Engineer: This site on a bacterial anti-sigma factor antagonist mixes greasy leucine, methionine and phenylalanine side chains with hydroxyl groups and positive charges. How does a minibinder cover the nonpolar surface while satisfying the polar groups?

The target sequence is: MKTTFKEEEKNFVMYFEGRLDTAASAEVEKSMAPLYECSGHDIILDCTALEYISSSGLRLFLGLLKAAKPKGSHVYLRNMNEDLRQVFAMTGFINLFEFI

The starting binder is: NNAVKNVKEAVKLIVKIVAKKKNGEDSSKDVKKLEKTLRKVTDIEKMAKIAVEQGLTQKELLSVLLDMDDPEAMDVYIDFKLAHHKILKSQ

Predicted starting complex, target first:
Amino acid sequence: MKTTFKEEEKNFVMYFEGRLDTAASAEVEKSMAPLYECSGHDIILDCTALEYISSSGLRLFLGLLKAAKPKGSHVYLRNMNEDLRQVFAMTGFINLFEFI
Amino acid sequence: NNAVKNVKEAVKLIVKIVAKKKNGEDSSKDVKKLEKTLRKVTDIEKMAKIAVEQGLTQKELLSVLLDMDDPEAMDVYIDFKLAHHKILKSQ
Repeated sequence: MKTTFKEEEKNFVMYFEGRLDTAASAEVEKSMAPLYECSGHDIILDCTALEYISSSGLRLFLGLLKAAKPKGSHVYLRNMNEDLRQVFAMTGFINLFEFI
Repeated sequence: NNAVKNVKEAVKLIVKIVAKKKNGEDSSKDVKKLEKTLRKVTDIEKMAKIAVEQGLTQKELLSVLLDMDDPEAMDVYIDFKLAHHKILKSQ
């Protein structure tokens, strides 16, 4: 599981590559720390190379969303594949996040 | 037994939290109790079945999750919520 952080003019972007399972979640949580300083930017979670997400991974995305909302930052899930979008639909998370 | 007791207690707390939220009452103390109870839950499928029997909706379950902070309890709760959805879909 690999993450890459990129700051753009209007957005913080994080790329997720591989399997965001329970074993990976602690390390990924630490790597997400820059996203929490999001006032003045929106956040793009790029899922182009994301293969799997566990309940722990869903919790990480939810935690970020809860922190971003009071700061006025939108959280976008970019390029999420159909299988993973179905996981978000089953949890009711599909209506909490914006998919691009 | 203790496994069944923990499952019933968890669902009872969820019902209480949902009711308090509808009434504009503070449920933060009950959420903390739920988190502690969830750490003891092992039979997620049974918890989901009882929650369906109690008429808890996905929207109500999501509202409780949004108030939680304990990572271990949240992971159990998300698995429970998935099981609950699966039961509702199968009906």

Analyst: Every structure and binding outcome here comes from computation, and none from measurement. The binder starts with helix 4 against target Leu62, Lys66 and Phe93, and helix 5 running from target Arg59 and Ser55 toward Met90 and Thr91. Each binder mutant is compared with the reference, the best design so far.

Engineer: Binder Leu82, in helix 5, rests against target Met90 and Thr91. Does Leu82→Tyr gain or lose affinity?

Analyst: It is predicted to lose affinity. Tyrosine keeps both partners, while binder Ile78 reaches target Phe93 and binder Lys86 meets target Met90. Those added contacts don't explain the loss. Leucine stays.

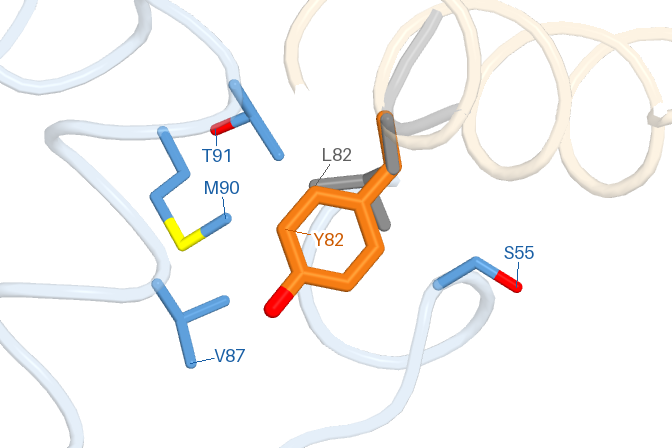
Leu82→Tyr, with the old side chain gray, the new one orange, and target Ser55, Val87, Met90 and Thr91 blue. Throughout, dashed lines are the polar contacts of just the one model drawn; the text follows the consensus of the predictions, so the two can differ.

Engineer: Binder Glu45, in helix 3, has no lasting contact with the target. Would Glu45→Lys bind any differently?

Analyst: Yes, more strongly in the predictions, so it becomes the reference. Lys45 has no steady partner either, though binder Lys81 now packs against target Thr91. The charge reversal may act indirectly, through the binder's own electrostatics.

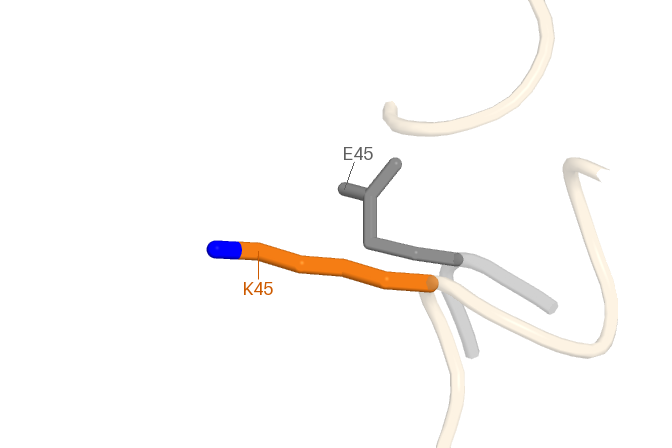
Glu45→Lys, with no target residue close enough to draw.

Engineer: Binder Ala19, in helix 1, also lacks a steady target contact. Claim: Ala19→Lys makes a better binder. Agree or disagree?

Analyst: Agree, it is predicted to bind better, and Lys19 joins Lys45 in the reference. The contacts are unchanged and offer no explanation.

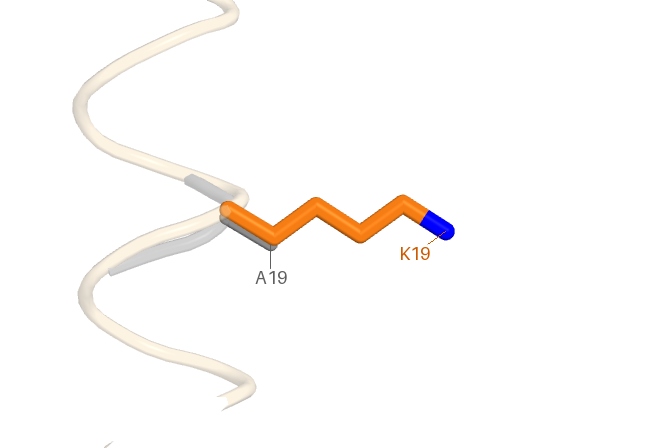
Ala19→Lys, with no target residue near enough to show.

Engineer: Binder Asp75, in helix 5, lies against target Ser56 and Arg59, hydrogen bonding to the serine and forming a salt bridge with the arginine. Characterise the effect of Asp75→Glu.

Analyst: Unfavourable: modelled binding suffers, so aspartate stays. Glutamate keeps those interactions, and binder Asp69 gains a salt bridge to target Lys66, but binder Pro71 loses its backbone hydrogen bond to target Arg59. The extra methylene may disturb the fit around the arginine even though the charge is conserved.

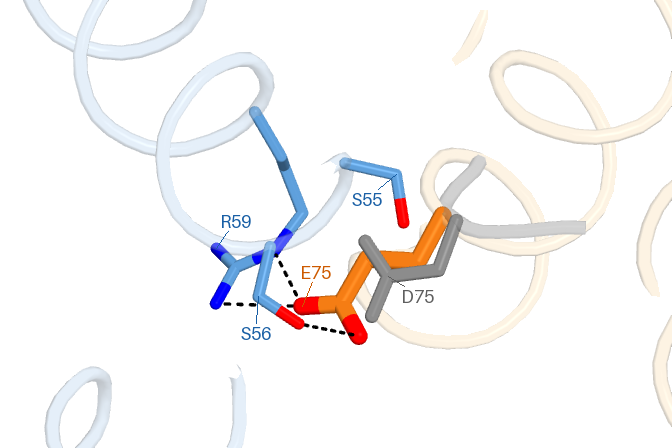
Asp75→Glu beside target Ser55, Ser56 and Arg59.

Engineer: Binder Lys81, in helix 5, touches target Thr91 and hydrogen bonds to its backbone. Tag Lys81→Ile as better, worse or tie.

Analyst: A predicted tie, so the reference stands. Isoleucine still touches the threonine, but its side chain cannot hydrogen bond. Meanwhile binder Gln58 gains hydrogen bonds to the backbone of target Ala89 and Met90 and settles against Thr91. The gains may offset the loss.

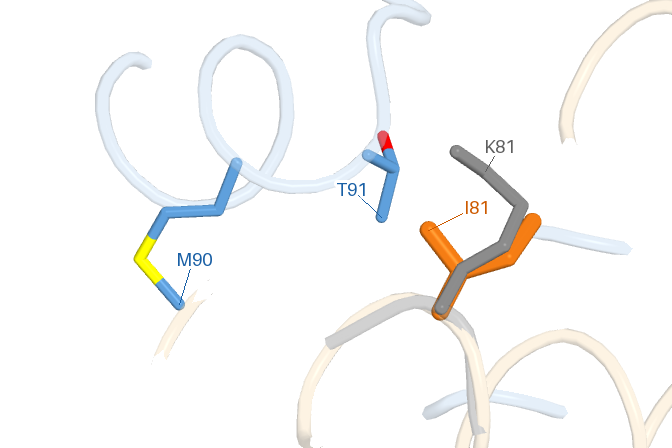
Lys81→Ile beside target Met90 and Thr91.

Engineer: Binder Ile78, in helix 5, nestles among target Ser55, Leu58 and Arg59. What happens with Ile78→Lys?

Analyst: Binding is expected to deteriorate sharply, and the mutant has no reliable placement on the target. Lysine probably buries a charge against target Leu58, close to the already positive Arg59, with nothing to repay the cost of shedding water. Isoleucine stays.

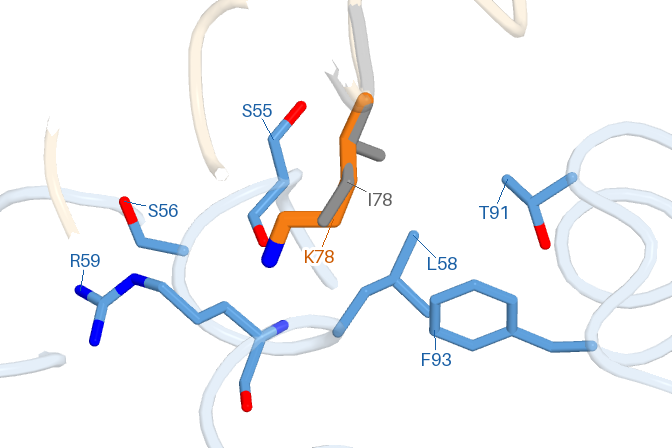
Ile78→Lys laid onto the earlier design's pose, with target Ser55, Ser56, Leu58, Arg59, Thr91 and Phe93.

Engineer: Binder Asp69, in the loop between helices 4 and 5, only grazes target Lys66. Does Asp69→Tyr gain or lose affinity?

Analyst: It loses a great deal of predicted affinity and is dropped. Tyrosine grazes the same lysine, so the contacts say little. Aspartate may matter through its attraction to that positive charge, or by shaping the loop.

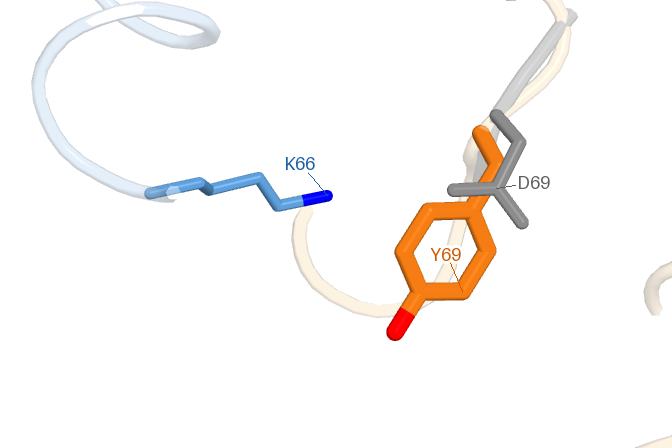
Asp69→Tyr near target Lys66.

Engineer: Binder Leu82 still meets target Met90 and Thr91. With Lys19 and Lys45 now in the reference, would Leu82→Tyr change how it binds?

Analyst: Yes, it is predicted to bind far more weakly, and leucine stays. Tyrosine again keeps both partners, and binder Ile78 again reaches target Phe93. The ring may fit poorly among its present neighbours, though the contacts don't show why.

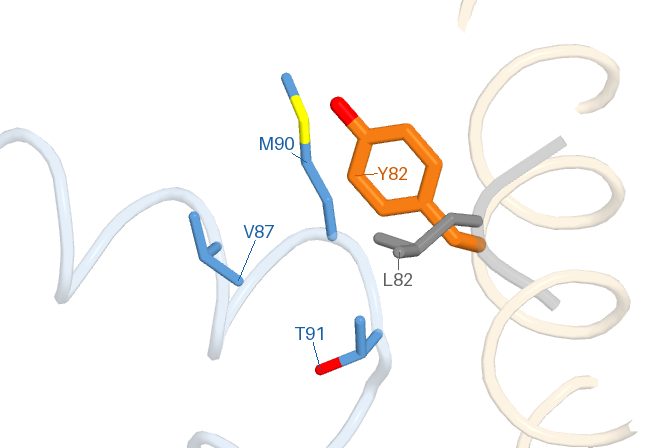
Leu82→Tyr beside target Val87, Met90 and Thr91.

Engineer: Binder His85, further along helix 5, leans on target Met90. Claim: His85→Gln beats the reference. Agree or disagree?

Analyst: Disagree; its computed binding is far worse, so histidine stays. Glutamine still meets the methionine, and binder Leu66 picks up target Leu62. Perhaps the flat ring covers methionine better in this setting, but the contacts don't account for so large a drop.

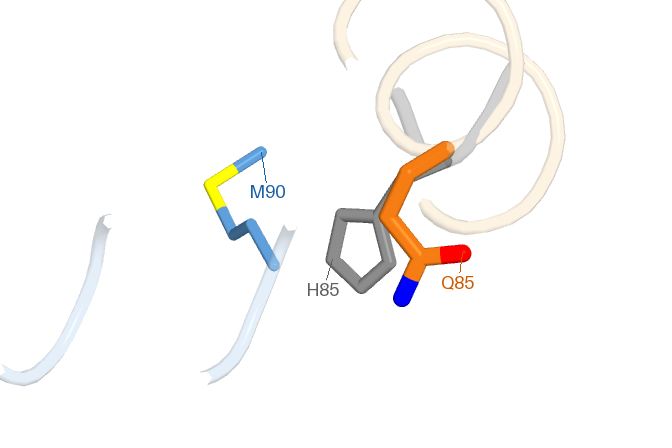
His85→Gln beside target Met90.

Engineer: Back at binder Leu82, against target Met90 and Thr91, characterise the effect of Leu82→Trp.

Analyst: Strongly unfavourable for predicted binding, so the reference holds. Tryptophan keeps both partners and adds target Val87, while binder Leu66 meets target Leu62. Its bulk may be hard to accommodate here. Touching more of the target need not mean fitting it better.

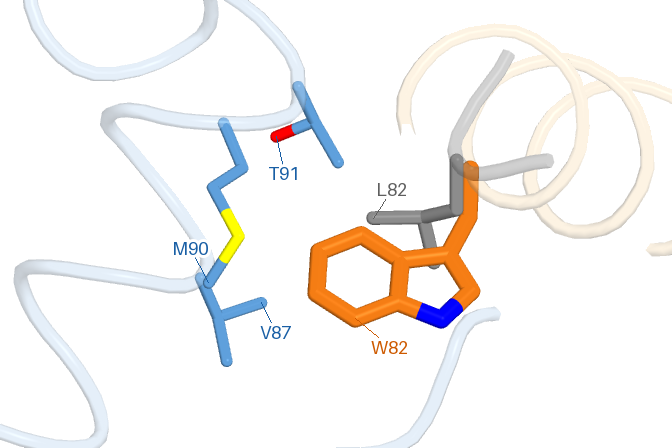
Leu82→Trp beside target Val87, Met90 and Thr91.

Engineer: Binder Leu62, in helix 4, covers target Phe93 and Leu96, and binder Asp69 brushes target Lys66. In helix 5, binder Pro71 meets target Arg59 through packing and a backbone hydrogen bond, and binder Leu82 touches target Met90 and Thr91. Is Leu62→Met + Asp69→Asn + Pro71→Leu + Leu82→Thr better, worse or a tie?

Analyst: Far worse in the predictions, with no dependable bound arrangement, and none of it is kept. The edits reshape nonpolar contacts, remove a charge and replace a rigid proline all at once, so none can be blamed individually.

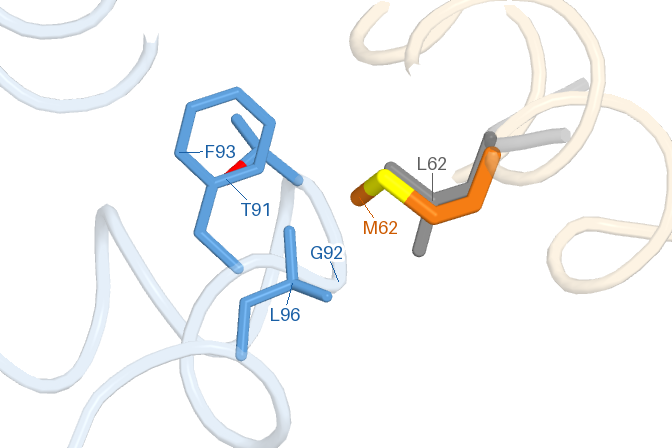
Leu62→Met beside target Thr91, Gly92, Phe93 and Leu96.

Engineer: Binder Leu65, in helix 4, sits against target Leu62 and Phe93. What happens with Leu65→Arg?

Analyst: Modelled binding deteriorates severely, and no convincing complex emerges. Both partners are nonpolar, so arginine's charged group would probably give up water without finding replacement hydrogen bonds. Leucine stays.

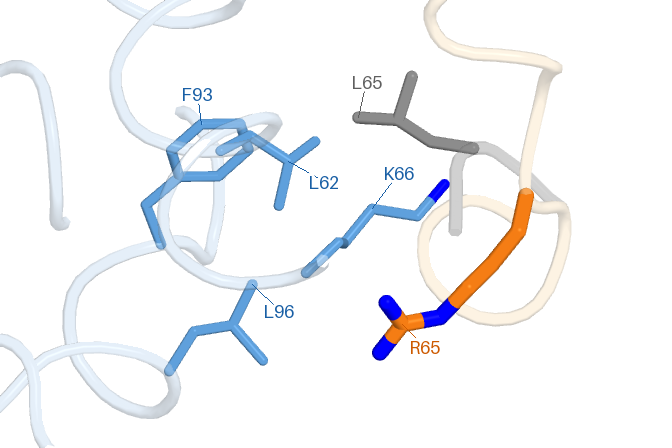
Leu65→Arg laid onto the earlier design's pose, with target Leu62, Lys66, Phe93 and Leu96.

Engineer: Binder Asp79, in helix 5, hydrogen bonds to target Ser55. Does Asp79→Met gain or lose affinity?

Analyst: Predicted affinity falls steeply, and the binder's position becomes uncertain. Methionine is a poor substitute for a carboxylate as a partner for a hydroxyl, which suggests that this spot needs polar chemistry. Aspartate stays.

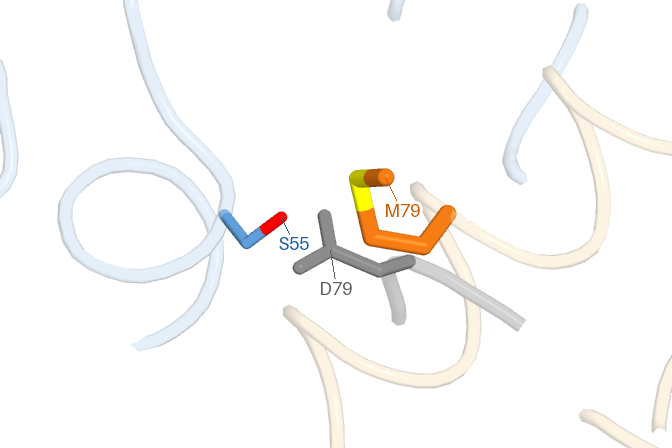
Asp79→Met laid onto the earlier design's pose, with target Ser55.

Engineer: Binder Leu66, in helix 4, hydrogen bonds through its backbone to target Lys66. Would Leu66→Gln bind any differently?

Analyst: Yes, far more weakly as modelled, so it is set aside. The hydrogen bond disappears, and glutamine only skims target Leu96. Since glutamine has the same backbone atoms, leucine's side chain probably helps hold them in position.

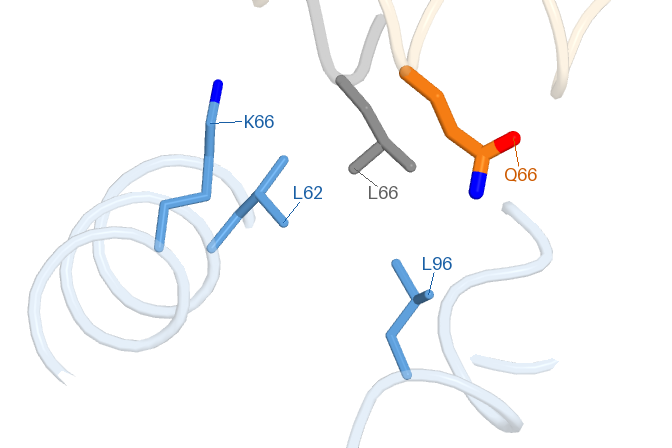
Leu66→Gln near target Leu62, Lys66 and Leu96.

Engineer: Return to binder Ile78, among target Ser55, Leu58 and Arg59. Claim: Ile78→Leu makes a better binder. Agree or disagree?

Analyst: Disagree; it is predicted to bind worse, though the drop is smaller than with lysine. Leucine keeps target Ser55 and Arg59 but trades Leu58 for Phe93. These side chains are isomers, so the position of the branch seems to matter as well as greasiness. Isoleucine stays.

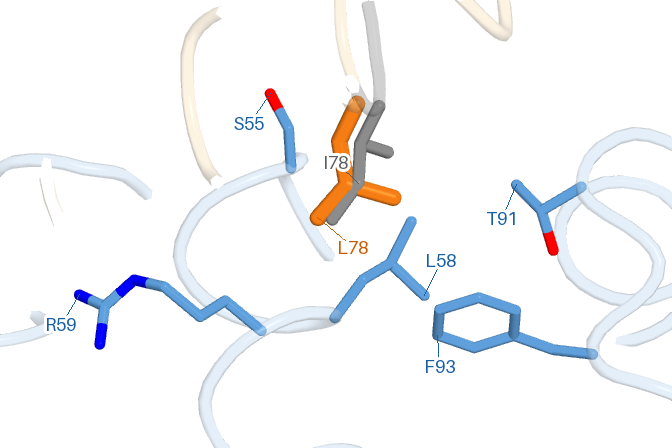
Ile78→Leu among target Ser55, Leu58, Arg59, Thr91 and Phe93.

Engineer: Binder Met74, in helix 5, lies along target Arg59. Characterise the effect of Met74→Gln.

Analyst: Unfavourable: computed binding suffers, and methionine stays. Glutamine still touches the arginine, and binder Asp69 gains a salt bridge to target Lys66. Arginine has a hydrocarbon stem beneath its charged tip, which methionine may cover better than a polar amide does.

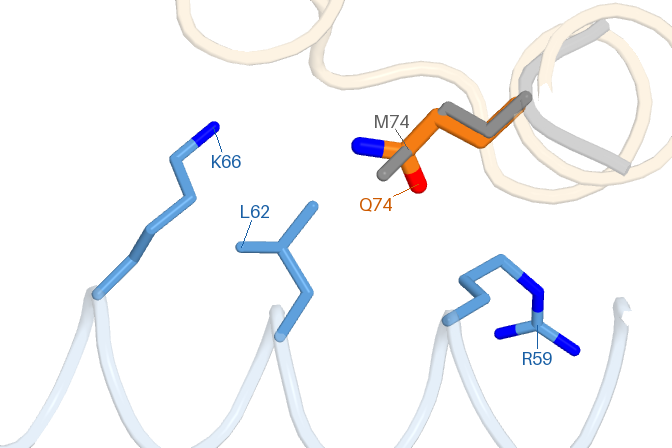
Met74→Gln near target Arg59, Leu62 and Lys66.

Engineer: In binder helix 5, Tyr77 has no steady target contact, Lys81 touches and hydrogen bonds to target Thr91, Leu82 meets target Met90 and Thr91, and His85 leans on that methionine. Is Tyr77→Leu + Lys81→Ile + Leu82→Tyr + His85→Gln better, worse or a tie?

Analyst: Better in the predictions, and all four edits enter the reference. Binder Leu77 has no steady partner, while Ile81, Tyr82 and Gln85 keep their predecessors' packing. The lysine's hydrogen bond goes, and binder Gln58 bonds to the backbone of target Ala89 and Met90 and touches Thr91.

Those Gln58 contacts also appear with Lys81→Ile alone, which ties, so they cannot be the whole explanation. Leu82→Tyr and His85→Gln each hurt alone, and Tyr77→Leu has no mutant of its own. These helix neighbours may accommodate one another, but no single edit earns the credit.

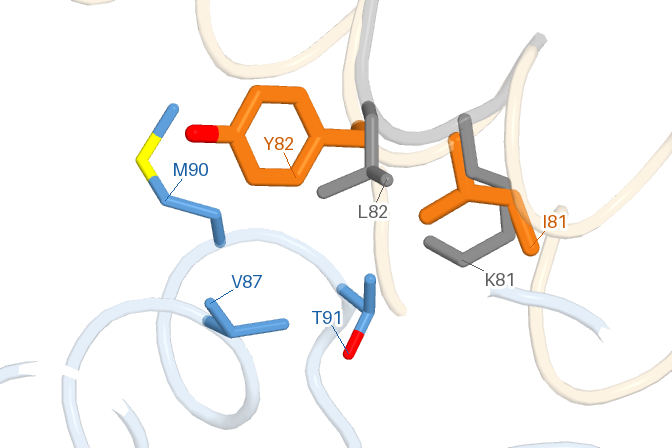
Leu82→Tyr + Lys81→Ile beside target Val87, Met90 and Thr91.

Engineer: Binder Leu66 touches target Leu62 and bonds through its backbone to target Lys66. Binder Pro71 and Asp75 hold target Arg59, the aspartate also meeting target Ser55 and Ser56, and binder Lys86 grazes target Met90. What happens with Leu66→Val + Pro71→Ala + Asp75→Tyr + Lys86→Gly?

Analyst: Binding is expected to deteriorate greatly, with no trustworthy placement, so the reference stands. Losing the salt bridge is a plausible cause, as are reduced packing and a helix loosened by glycine, but their effects cannot be separated.

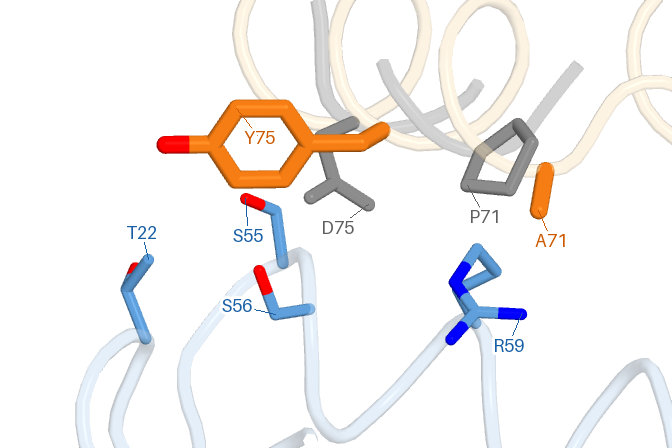
Asp75→Tyr + Pro71→Ala near target Thr22, Ser55, Ser56 and Arg59.

Engineer: Which design is best overall?

Analyst: The one carrying Ala19→Lys + Glu45→Lys + Tyr77→Leu + Lys81→Ile + Leu82→Tyr + His85→Gln. It is predicted to bind far better than the start, and its interface is modelled with confidence.

Its sequence is: NNAVKNVKEAVKLIVKIVKKKKNGEDSSKDVKKLEKTLRKVTDIKKMAKIAVEQGLTQKELLSVLLDMDDPEAMDVLIDFIYAHQKILKSQ

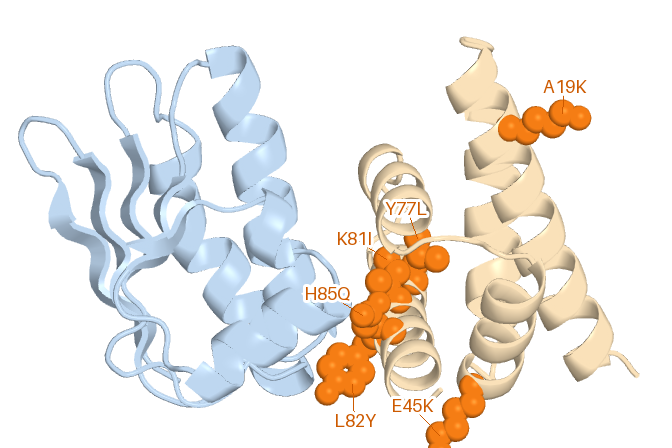
The whole final complex, with the target pale blue, the binder pale orange, and side chains that differ from the start as orange spheres.

Engineer: So what does this target want from a binder?

Analyst: The predictions favour a nonpolar centre with closely fitted polar partners around it. Binder leucines 62, 65 and 66 cover the patch formed by target Leu62, Phe93 and Leu96. Binder position 78 prefers isoleucine against target Leu58, and position 74 prefers methionine along target Arg59.

For the polar groups, they favour aspartates: binder Asp75 for target Ser56 and Arg59, binder Asp79 for target Ser55, and binder Asp69 near target Lys66. The binder's backbone also hydrogen bonds to that arginine and lysine. Around target Met90 and Thr91, binder Ile81, Tyr82 and Gln85 are favoured as a set with Leu77, while binder Gln58 engages the target's backbone. Binder lysines 19 and 45 help without steady contact.

The predictions argue against positive charges at binder positions 65 and 78, glutamine at 66 or 74, and replacing those aspartates, even with glutamate at 75. They also warn against judging positions 82 and 85 apart from their neighbours.